A tyrosine on a loop of the target, the PRiA4b ORF-3-like protein from Succinivibrio, stood out at this site, with several side chains of a 64-residue minibinder gathered against it. All structures and binding outcomes here were computed, and none was tested by experiment.

Target sequence, possibly one domain of the protein: MQYLLKVSIEDTPLWRLVAIDGKADICHVAKLIALAFDYKKSQYCFIINNQKFSAGIDGETTSLEELKSFDSLALETGSVFNFVNETIGSLRHRVEVMKAEEKLYCLIPSCLVGAGMLPPEDNLTAASISAYYDMEDCPSLNLKDVTNRLREYGSVRKDLEATMSKISAIPFNVKG

Starting binder: MTKEEMIEAGLEYAREALRKGHLKAIVDQKHFFDLPYKMAKQNGGDLSDFIDVQMEVKKRLEEQ

Predicted complex (target, then binder):
């Protein structure tokens, strides 16, 4: 499936409409969302139907659970869930699936439309983000720059099978 | 404006760009088609409507 996700930082006017491929793993999608806002290296999770799904650290993971496809979450058009940037004041994002279809008529990944830019400071809160948005000299969001960051990172993980093999090589207890 | 009126406006925009030689540049950029953003600024429309319009304009342009 291909998805259009509206990702809004709660209690702020900032949002992004992001097109992603559901074949991408959960950790990869989390990084694409982070790139749409240009977050610094952070730890992420999704909260879906009150269940937490860890989503790696800036695209890196040692967990096979985080490498399951985004499709495995079985999200539909109209689904609403949360994305959390756990490192930056636990910034919570409302994510709405605007479309979930086998084919979107847009290039993937893309940021199609959005509003606002993050302030350049390290300590981000909903209050500081909203105050920056209201400043007269707040720069305008450049959607081409956002989409370029997403496409540089890619629609899917380049070496998913290699990454899974390295994680699966970690020894585990064998019963009996 | 209705979704069909927005689709027609987007196609008219593309036809004028083709007449001026710009349509290939829009298609070749591969980043996004910014029609829903322009329509949102002009019409105050629902984001879902603009998504539908963008997808349909892009679809019709690909099928030419």
């Amino acid at each position: 499936m291909q998805y259009l996700l509206k990702v809004s930082i709660e209690d702020t006017p900032l949002w992004r409409l992001v097109a992603i491929d559901g074949k991408a793993d959960i950790c990869h999608v989390a990084k694409l969302i982070a790139l749409a806002f240009d977050y610094k290296k952070s730890q992420y999770c999704f909260i879906i139907n009150n269940q937490k799904f860890s989503a790696g650290i800036d695209g890196e993971t040692t967990s096979l659970e985080e490498l399951k496809s985004f499709d495995s979450l079985a999200l539909e058009t109209g689904s609403v869930f949360n994305f959390v940037n756990e490192t930056i004041g636990s910034l919570r994002h409302r994510v709405e699936v605007m479309k979930a279809e086998e084919k979107l008529y847009c290039l993937i990944p893309s940021c199609l439309v959005g509003a606002g830019m993050l302030p350049p400071e390290d300590n981000l809160t909903a209050a500081s983000i909203s105050a920056y948005y209201d400043m007269e000299d707040c720069p305008s969001l450049n959607l081409k720059d956002v989409t370029n960051r997403l496409r540089e990172y890619g629609s899917v993980r380049k070496d998913l099978e290699a990454t899974m093999s390295k994680i699966s090589a970690i020894p585990f207890n064998v019963k009996g | 404006m209705t979704k069909e009126e927005m689709i027609e406006a987007g196609l008219e925009y593309a036809r004028e760009a083709l007449r001026k030689g710009h349509l290939k540049a829009i298609v070749d950029q591969k980043h996004f088609f910014d029609l829903p953003y322009k329509m949102a600024k002009q019409n105050g429309g629902d984001l879902s409507d603009f998504i539908d319009v963008q997808m349909e304009v892009k679809k019709r342009l690909e099928e030419q």

That tyrosine, Y105, met M55, K58, K59 and E62 of the binder's third helix. Earlier in that helix, L47 and I51 lay against the target's strands, and D52 formed a salt bridge with target K99. From the second helix, Y37 touched target V113.

## Round 1: L47V

L47V made a poorer predicted binder than the starting design. Leucine in the third helix had rested against target K6, W15 and M98, whereas the valine variant could not be placed reliably. Valine is a carbon shorter and may not reach this largely nonpolar patch.

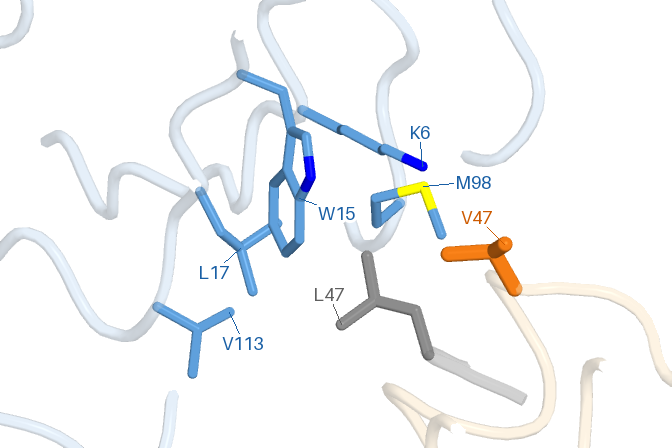
L47V beside target K6, W15 and M98, with the old side chain gray, the new one orange and target residues blue. The close-ups each come from a single predicted structure, whose polar contacts are dashed; only those that persist from model to model count as bonds in the text.

## Round 2: L47F

Computed binding went down with L47F. Leucine's contacts with target K6, W15 and M98 gave way to an uncertain binding mode. Phenylalanine is also hydrophobic, but its broad, rigid ring may fit the space poorly.

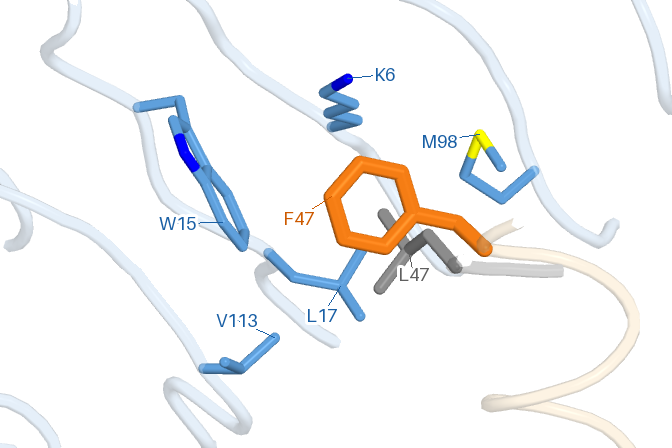
L47F with target K6, W15, L17 and M98.

## Round 3: I51V

I51V underperformed in silico. Isoleucine, a turn beyond L47, had nestled among target L4, L17, M98 and K99, and no dependable complex emerged with valine. The mutation removes just one methyl group, suggesting that this spot needs to be closely filled.

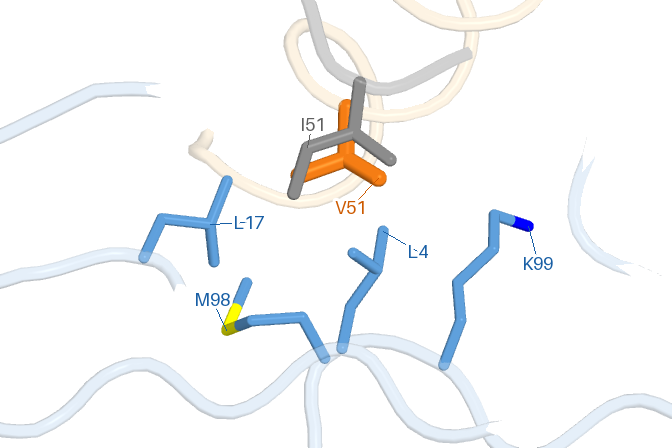
I51V among target L4, L17, M98 and K99.

## Round 4: F32Y/K59Y

The modelled interaction got weaker with F32Y/K59Y. F32, in the second helix, had only grazed target L112, while K59 had leaned on target Y105. One mutation added a hydroxyl and the other traded a charge for a ring. With the variant's placement unclear, this round could not separate their effects.

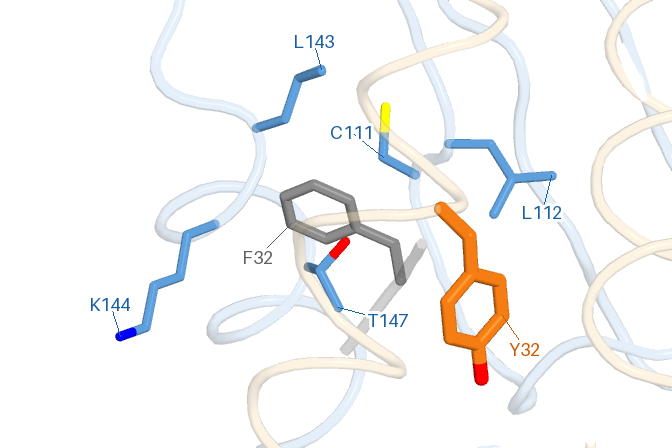
F32Y near target L112, L143 and K144, with the variant laid onto the earlier design's pose.

## Round 5: L47I

L47I was expected to hurt binding. Isoleucine matches leucine in size, yet the arrangement against target K6, W15 and M98 was no longer predicted with confidence. It branches closer to the backbone, so shape probably mattered as well as volume.

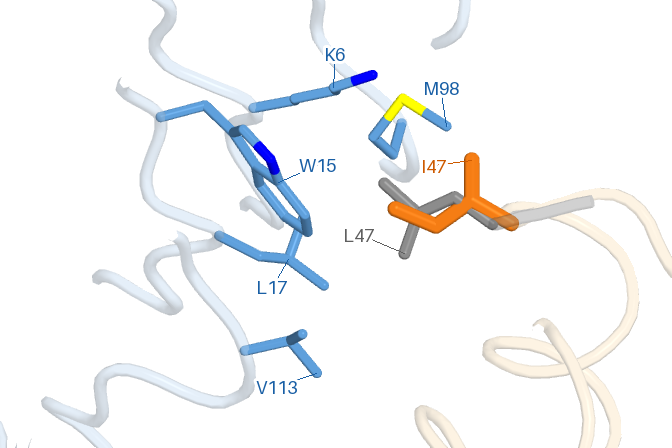
L47I facing target K6, W15 and M98.

## Round 6: K30F/Y37H

K30F/Y37H, both in the second helix, lowered computed binding. K30 had no lasting contact with the target, Y37 had touched target V113, and the variant's position was unresolved. A smaller, more polar histidine might cover valine less well, but the new phenylalanine could equally have been responsible.

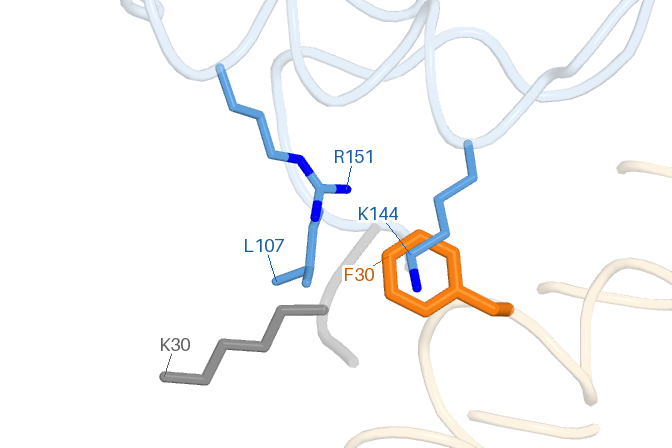
K30F near target L107, K144 and R151, with the variant superimposed on the earlier design's pose.

## Round 7: M55Y/K58F

M55Y/K58F was a poorer predicted binder. M55 had lain against target Y105 and C106, and K58 against Y105, but the variant had no trustworthy placement. Rigid rings may follow this loop less well than flexible chains, and a positive charge was also lost. Neither mutation was tested alone.

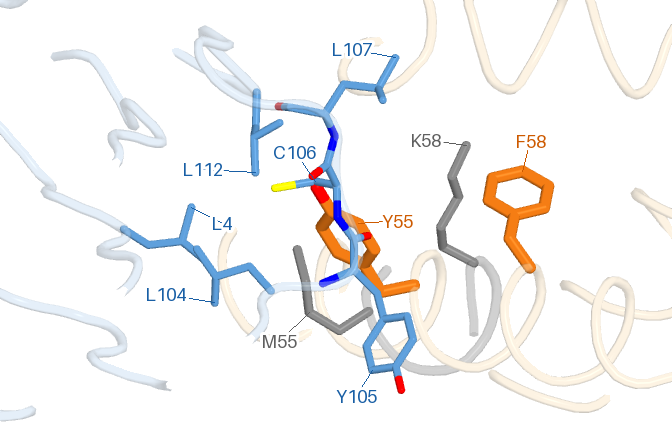
M55Y/K58F around target Y105 and C106, with the variant laid onto the earlier design's pose.

## Round 8: K59L

With K59L, the modelled interaction weakened. Lysine had run alongside target Y105, while leucine left the binding mode in doubt. Lysine offers an aromatic ring both a long hydrocarbon stem and a positive tip, and the shorter, neutral leucine may have missed either benefit.

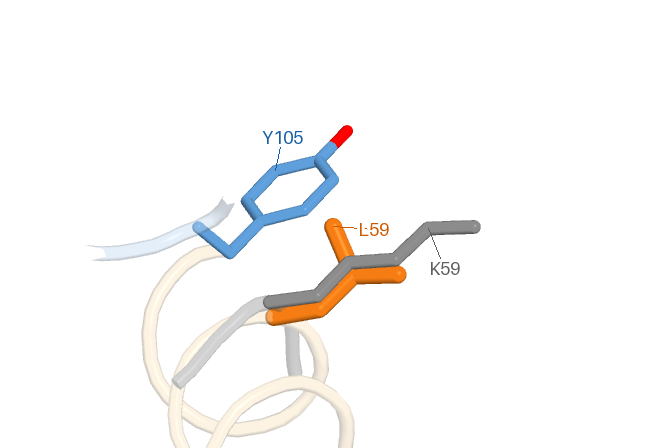
K59L beside target Y105, with the variant overlaid on the earlier design's pose.

## Round 9: L47M

L47M underperformed the starting design in silico. Methionine gave no reliable counterpart to leucine's contacts with target K6, W15 and M98. Smaller, larger, differently branched and unbranched replacements had now all fallen short, which pointed to a preference for leucine's particular shape.

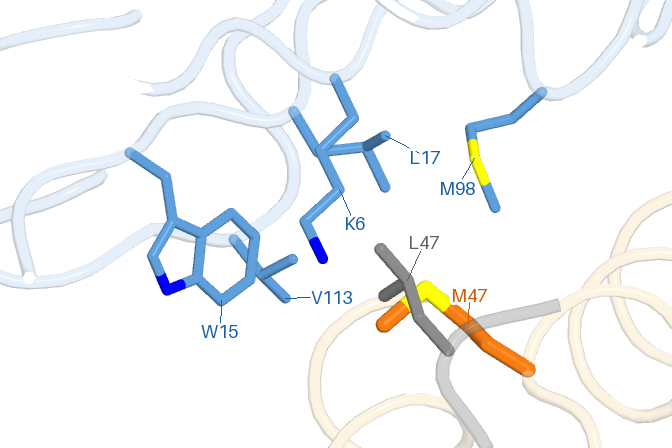
L47M with target K6, W15 and M98.

## Round 10: I51R

Computed binding fell with I51R. Where isoleucine had fitted against target L4, L17, M98 and K99, arginine yielded no convincing complex. A long, charged side chain probably suits these hydrophobic residues poorly, especially with a lysine nearby.

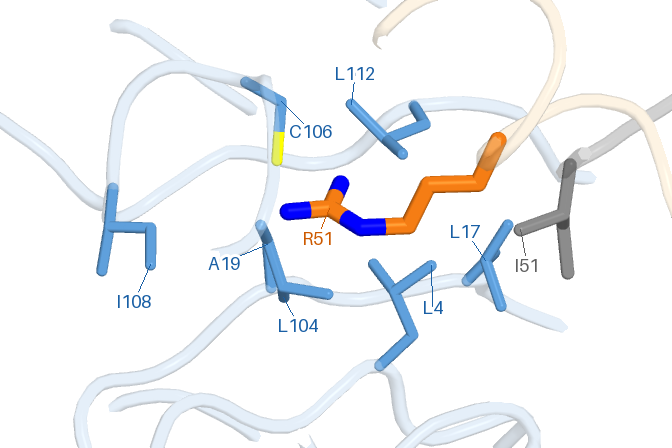
I51R near target L4, L17 and C106, with the variant laid onto the earlier design's pose.

## Round 11: K59M

K59M was predicted to hurt binding. Lysine's contact with target Y105 was replaced by an uncertain placement. Methionine keeps much of lysine's length and flexibility, so the positive charge seemed the likelier missing feature, here and with leucine.

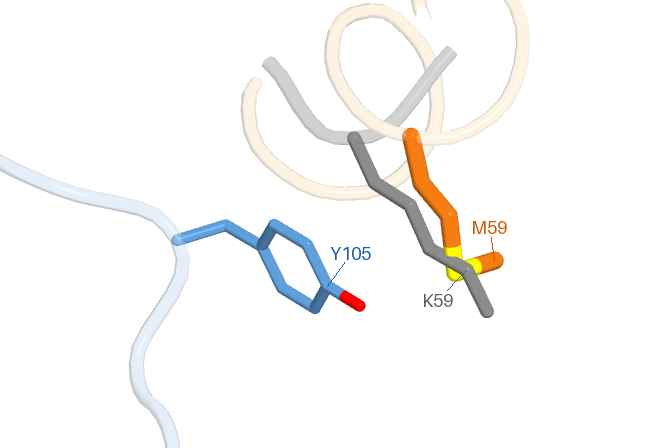
K59M next to target Y105, with the variant superimposed on the earlier design's pose.

## Round 12: F32Y

F32Y alone left computed binding about the same and was not kept. Phenylalanine had brushed target L112, and tyrosine made no persistent contact. This tolerance suggested that the loss in round 4 came from K59Y, another removal of that charge, or from the combination.

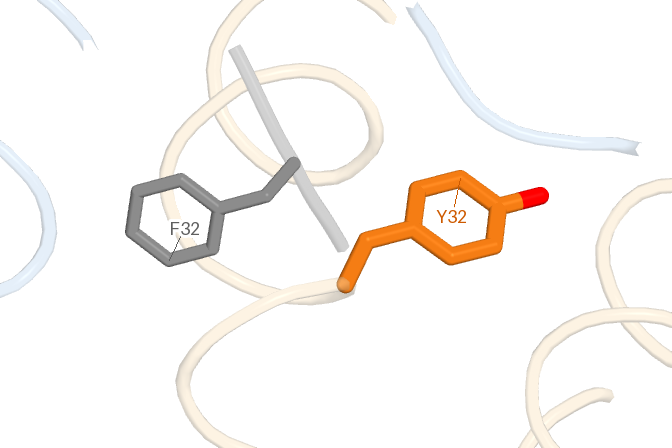
F32Y, with the old binder laid onto the new pose and no target residue close enough to draw.

## Round 13: K30Q

K30Q outperformed the starting design in silico and became the best design so far. Lysine had lacked a steady partner, whereas glutamine formed a hydrogen bond with target T147. Its neutral amide can both donate and accept hydrogen bonds, which plausibly suited the threonine.

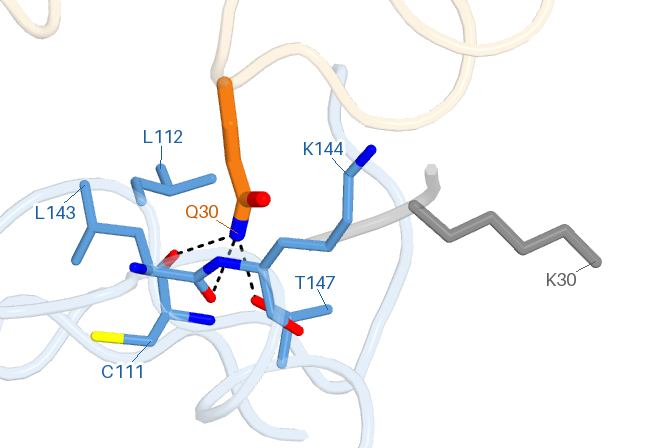
K30Q near target L143, K144 and T147, with the old binder laid onto the new pose.

## Round 14: F32L

Adding F32L to the K30Q design made little difference to predicted binding, so F32 stayed. Neither phenylalanine nor leucine consistently touched the target in this background. As with tyrosine, the position appeared to contribute little to the interface.

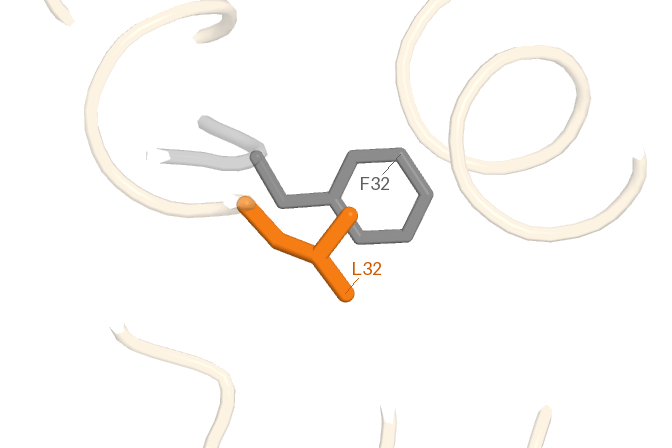
F32L, with no target residue near enough to be shown.

## Round 15: A40V

A40V raised computed binding and joined K30Q in the best design so far. Neither alanine nor valine at this second-helix position had a steady target contact. Elsewhere, binder Q30 gained contact with target K144, and binder Y37 with target W15. The bulkier valine may have adjusted how the helix sat, although its own contacts did not explain the gain.

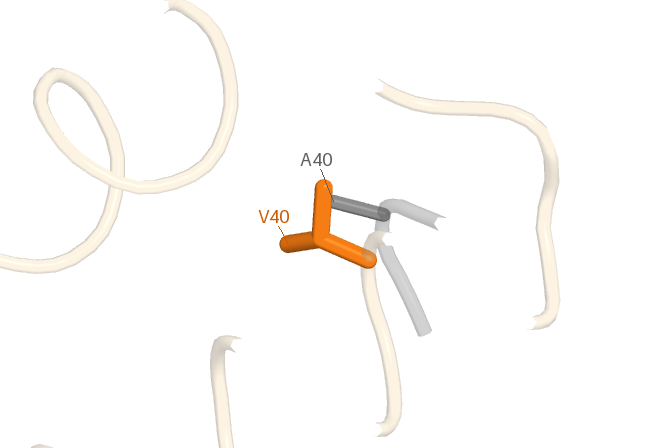
A40V, with no target residue within drawing range.

## Round 16: Q54R/K59R

The modelled interaction got stronger with Q54R/K59R, and both mutations were carried forward. Q54, in the third helix, had no regular partner, but R54 hydrogen-bonded to the backbone of target Y105. R59 kept lysine's contact with that tyrosine and, unlike the earlier replacements, its charge. Binder D28 also gained a salt bridge with target K144. Arginine's reach and hydrogen-bond donors plausibly suit this loop, but neither mutation could be credited individually.

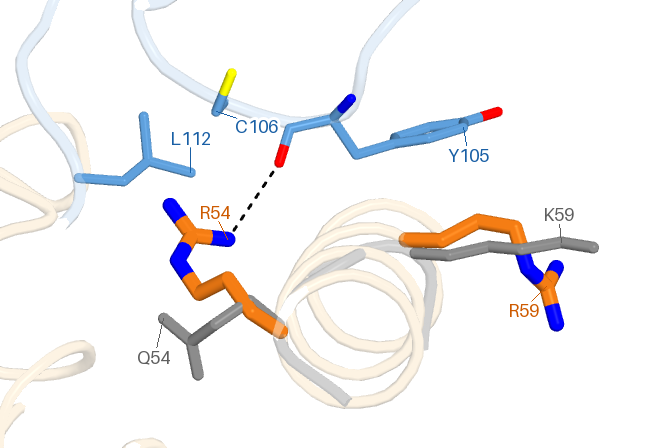
Q54R/K59R with target Y105, C106 and L112.

## Round 17: F33N

F33N gave a better predicted binder than the best design so far and was retained. Phenylalanine in the second helix had not engaged the target steadily, while asparagine settled against target L112. Binder Q29 gained a hydrogen bond to the L112 backbone and contact with target L143, and binder F50 met target L17. The D28 salt bridge with target K144 was lost. The smaller side chain may have let the helix approach more closely.

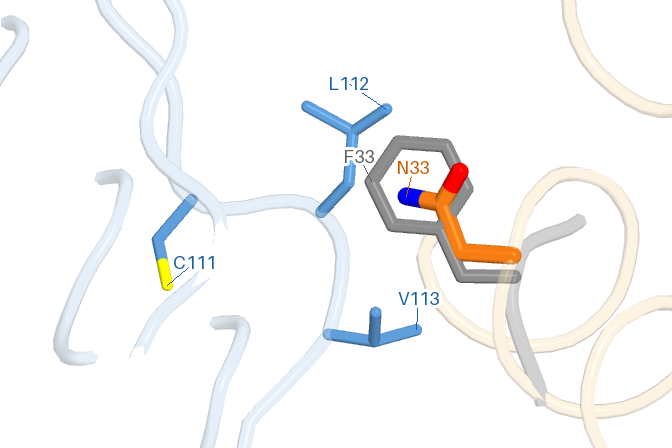
F33N beside target C111, L112 and V113.

## What the predictions favor

The best design overall carried K30Q/F33N/A40V/Q54R/K59R. It was a far better predicted binder than the start, with a confidently modelled interface.

Final binder: MTKEEMIEAGLEYAREALRKGHLKAIVDQQHFNDLPYKMVKQNGGDLSDFIDVRMEVKRRLEEQ

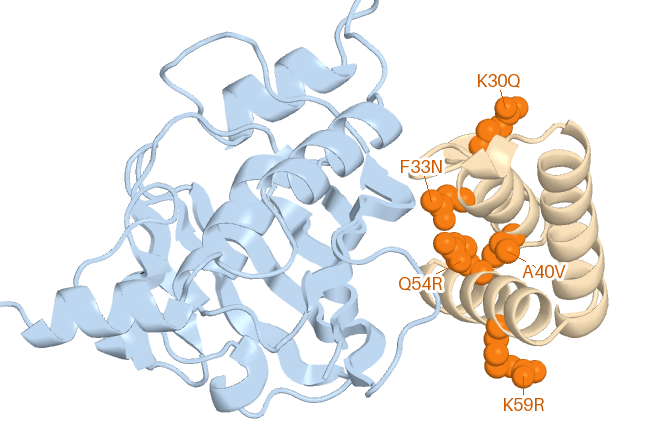
The final complex, with the target pale blue, the binder pale orange and side chains that differ from the start as orange spheres.

On the target's strands, the predictions favored closely fitted hydrophobic side chains: binder L47 against K6, W15, L17 and M98, and binder I51 against L4, L17, M98 and K99. Binder Y37 and F50 added aromatic cover over target V113 and nearby residues, and binder D52 paired with target K99.

Around target Y105, they favored long, flexible side chains, several positively charged: binder R54, M55, K58 and R59, with E62 also forming a salt bridge to target K103.

Along the second helix, they favored amides. Binder Q29 and N33 met target L112, while V27 in the preceding loop touched target L107. Q30 and V40 each improved computed binding, although neither had a steady contact in the final model. Position 32 tolerated both replacements tried.

The predictions argued against reshaping L47, shortening or charging I51, and removing the positive charge at 59. They also disfavored paired aromatic replacements at 55 and 58, and the K30F/Y37H combination.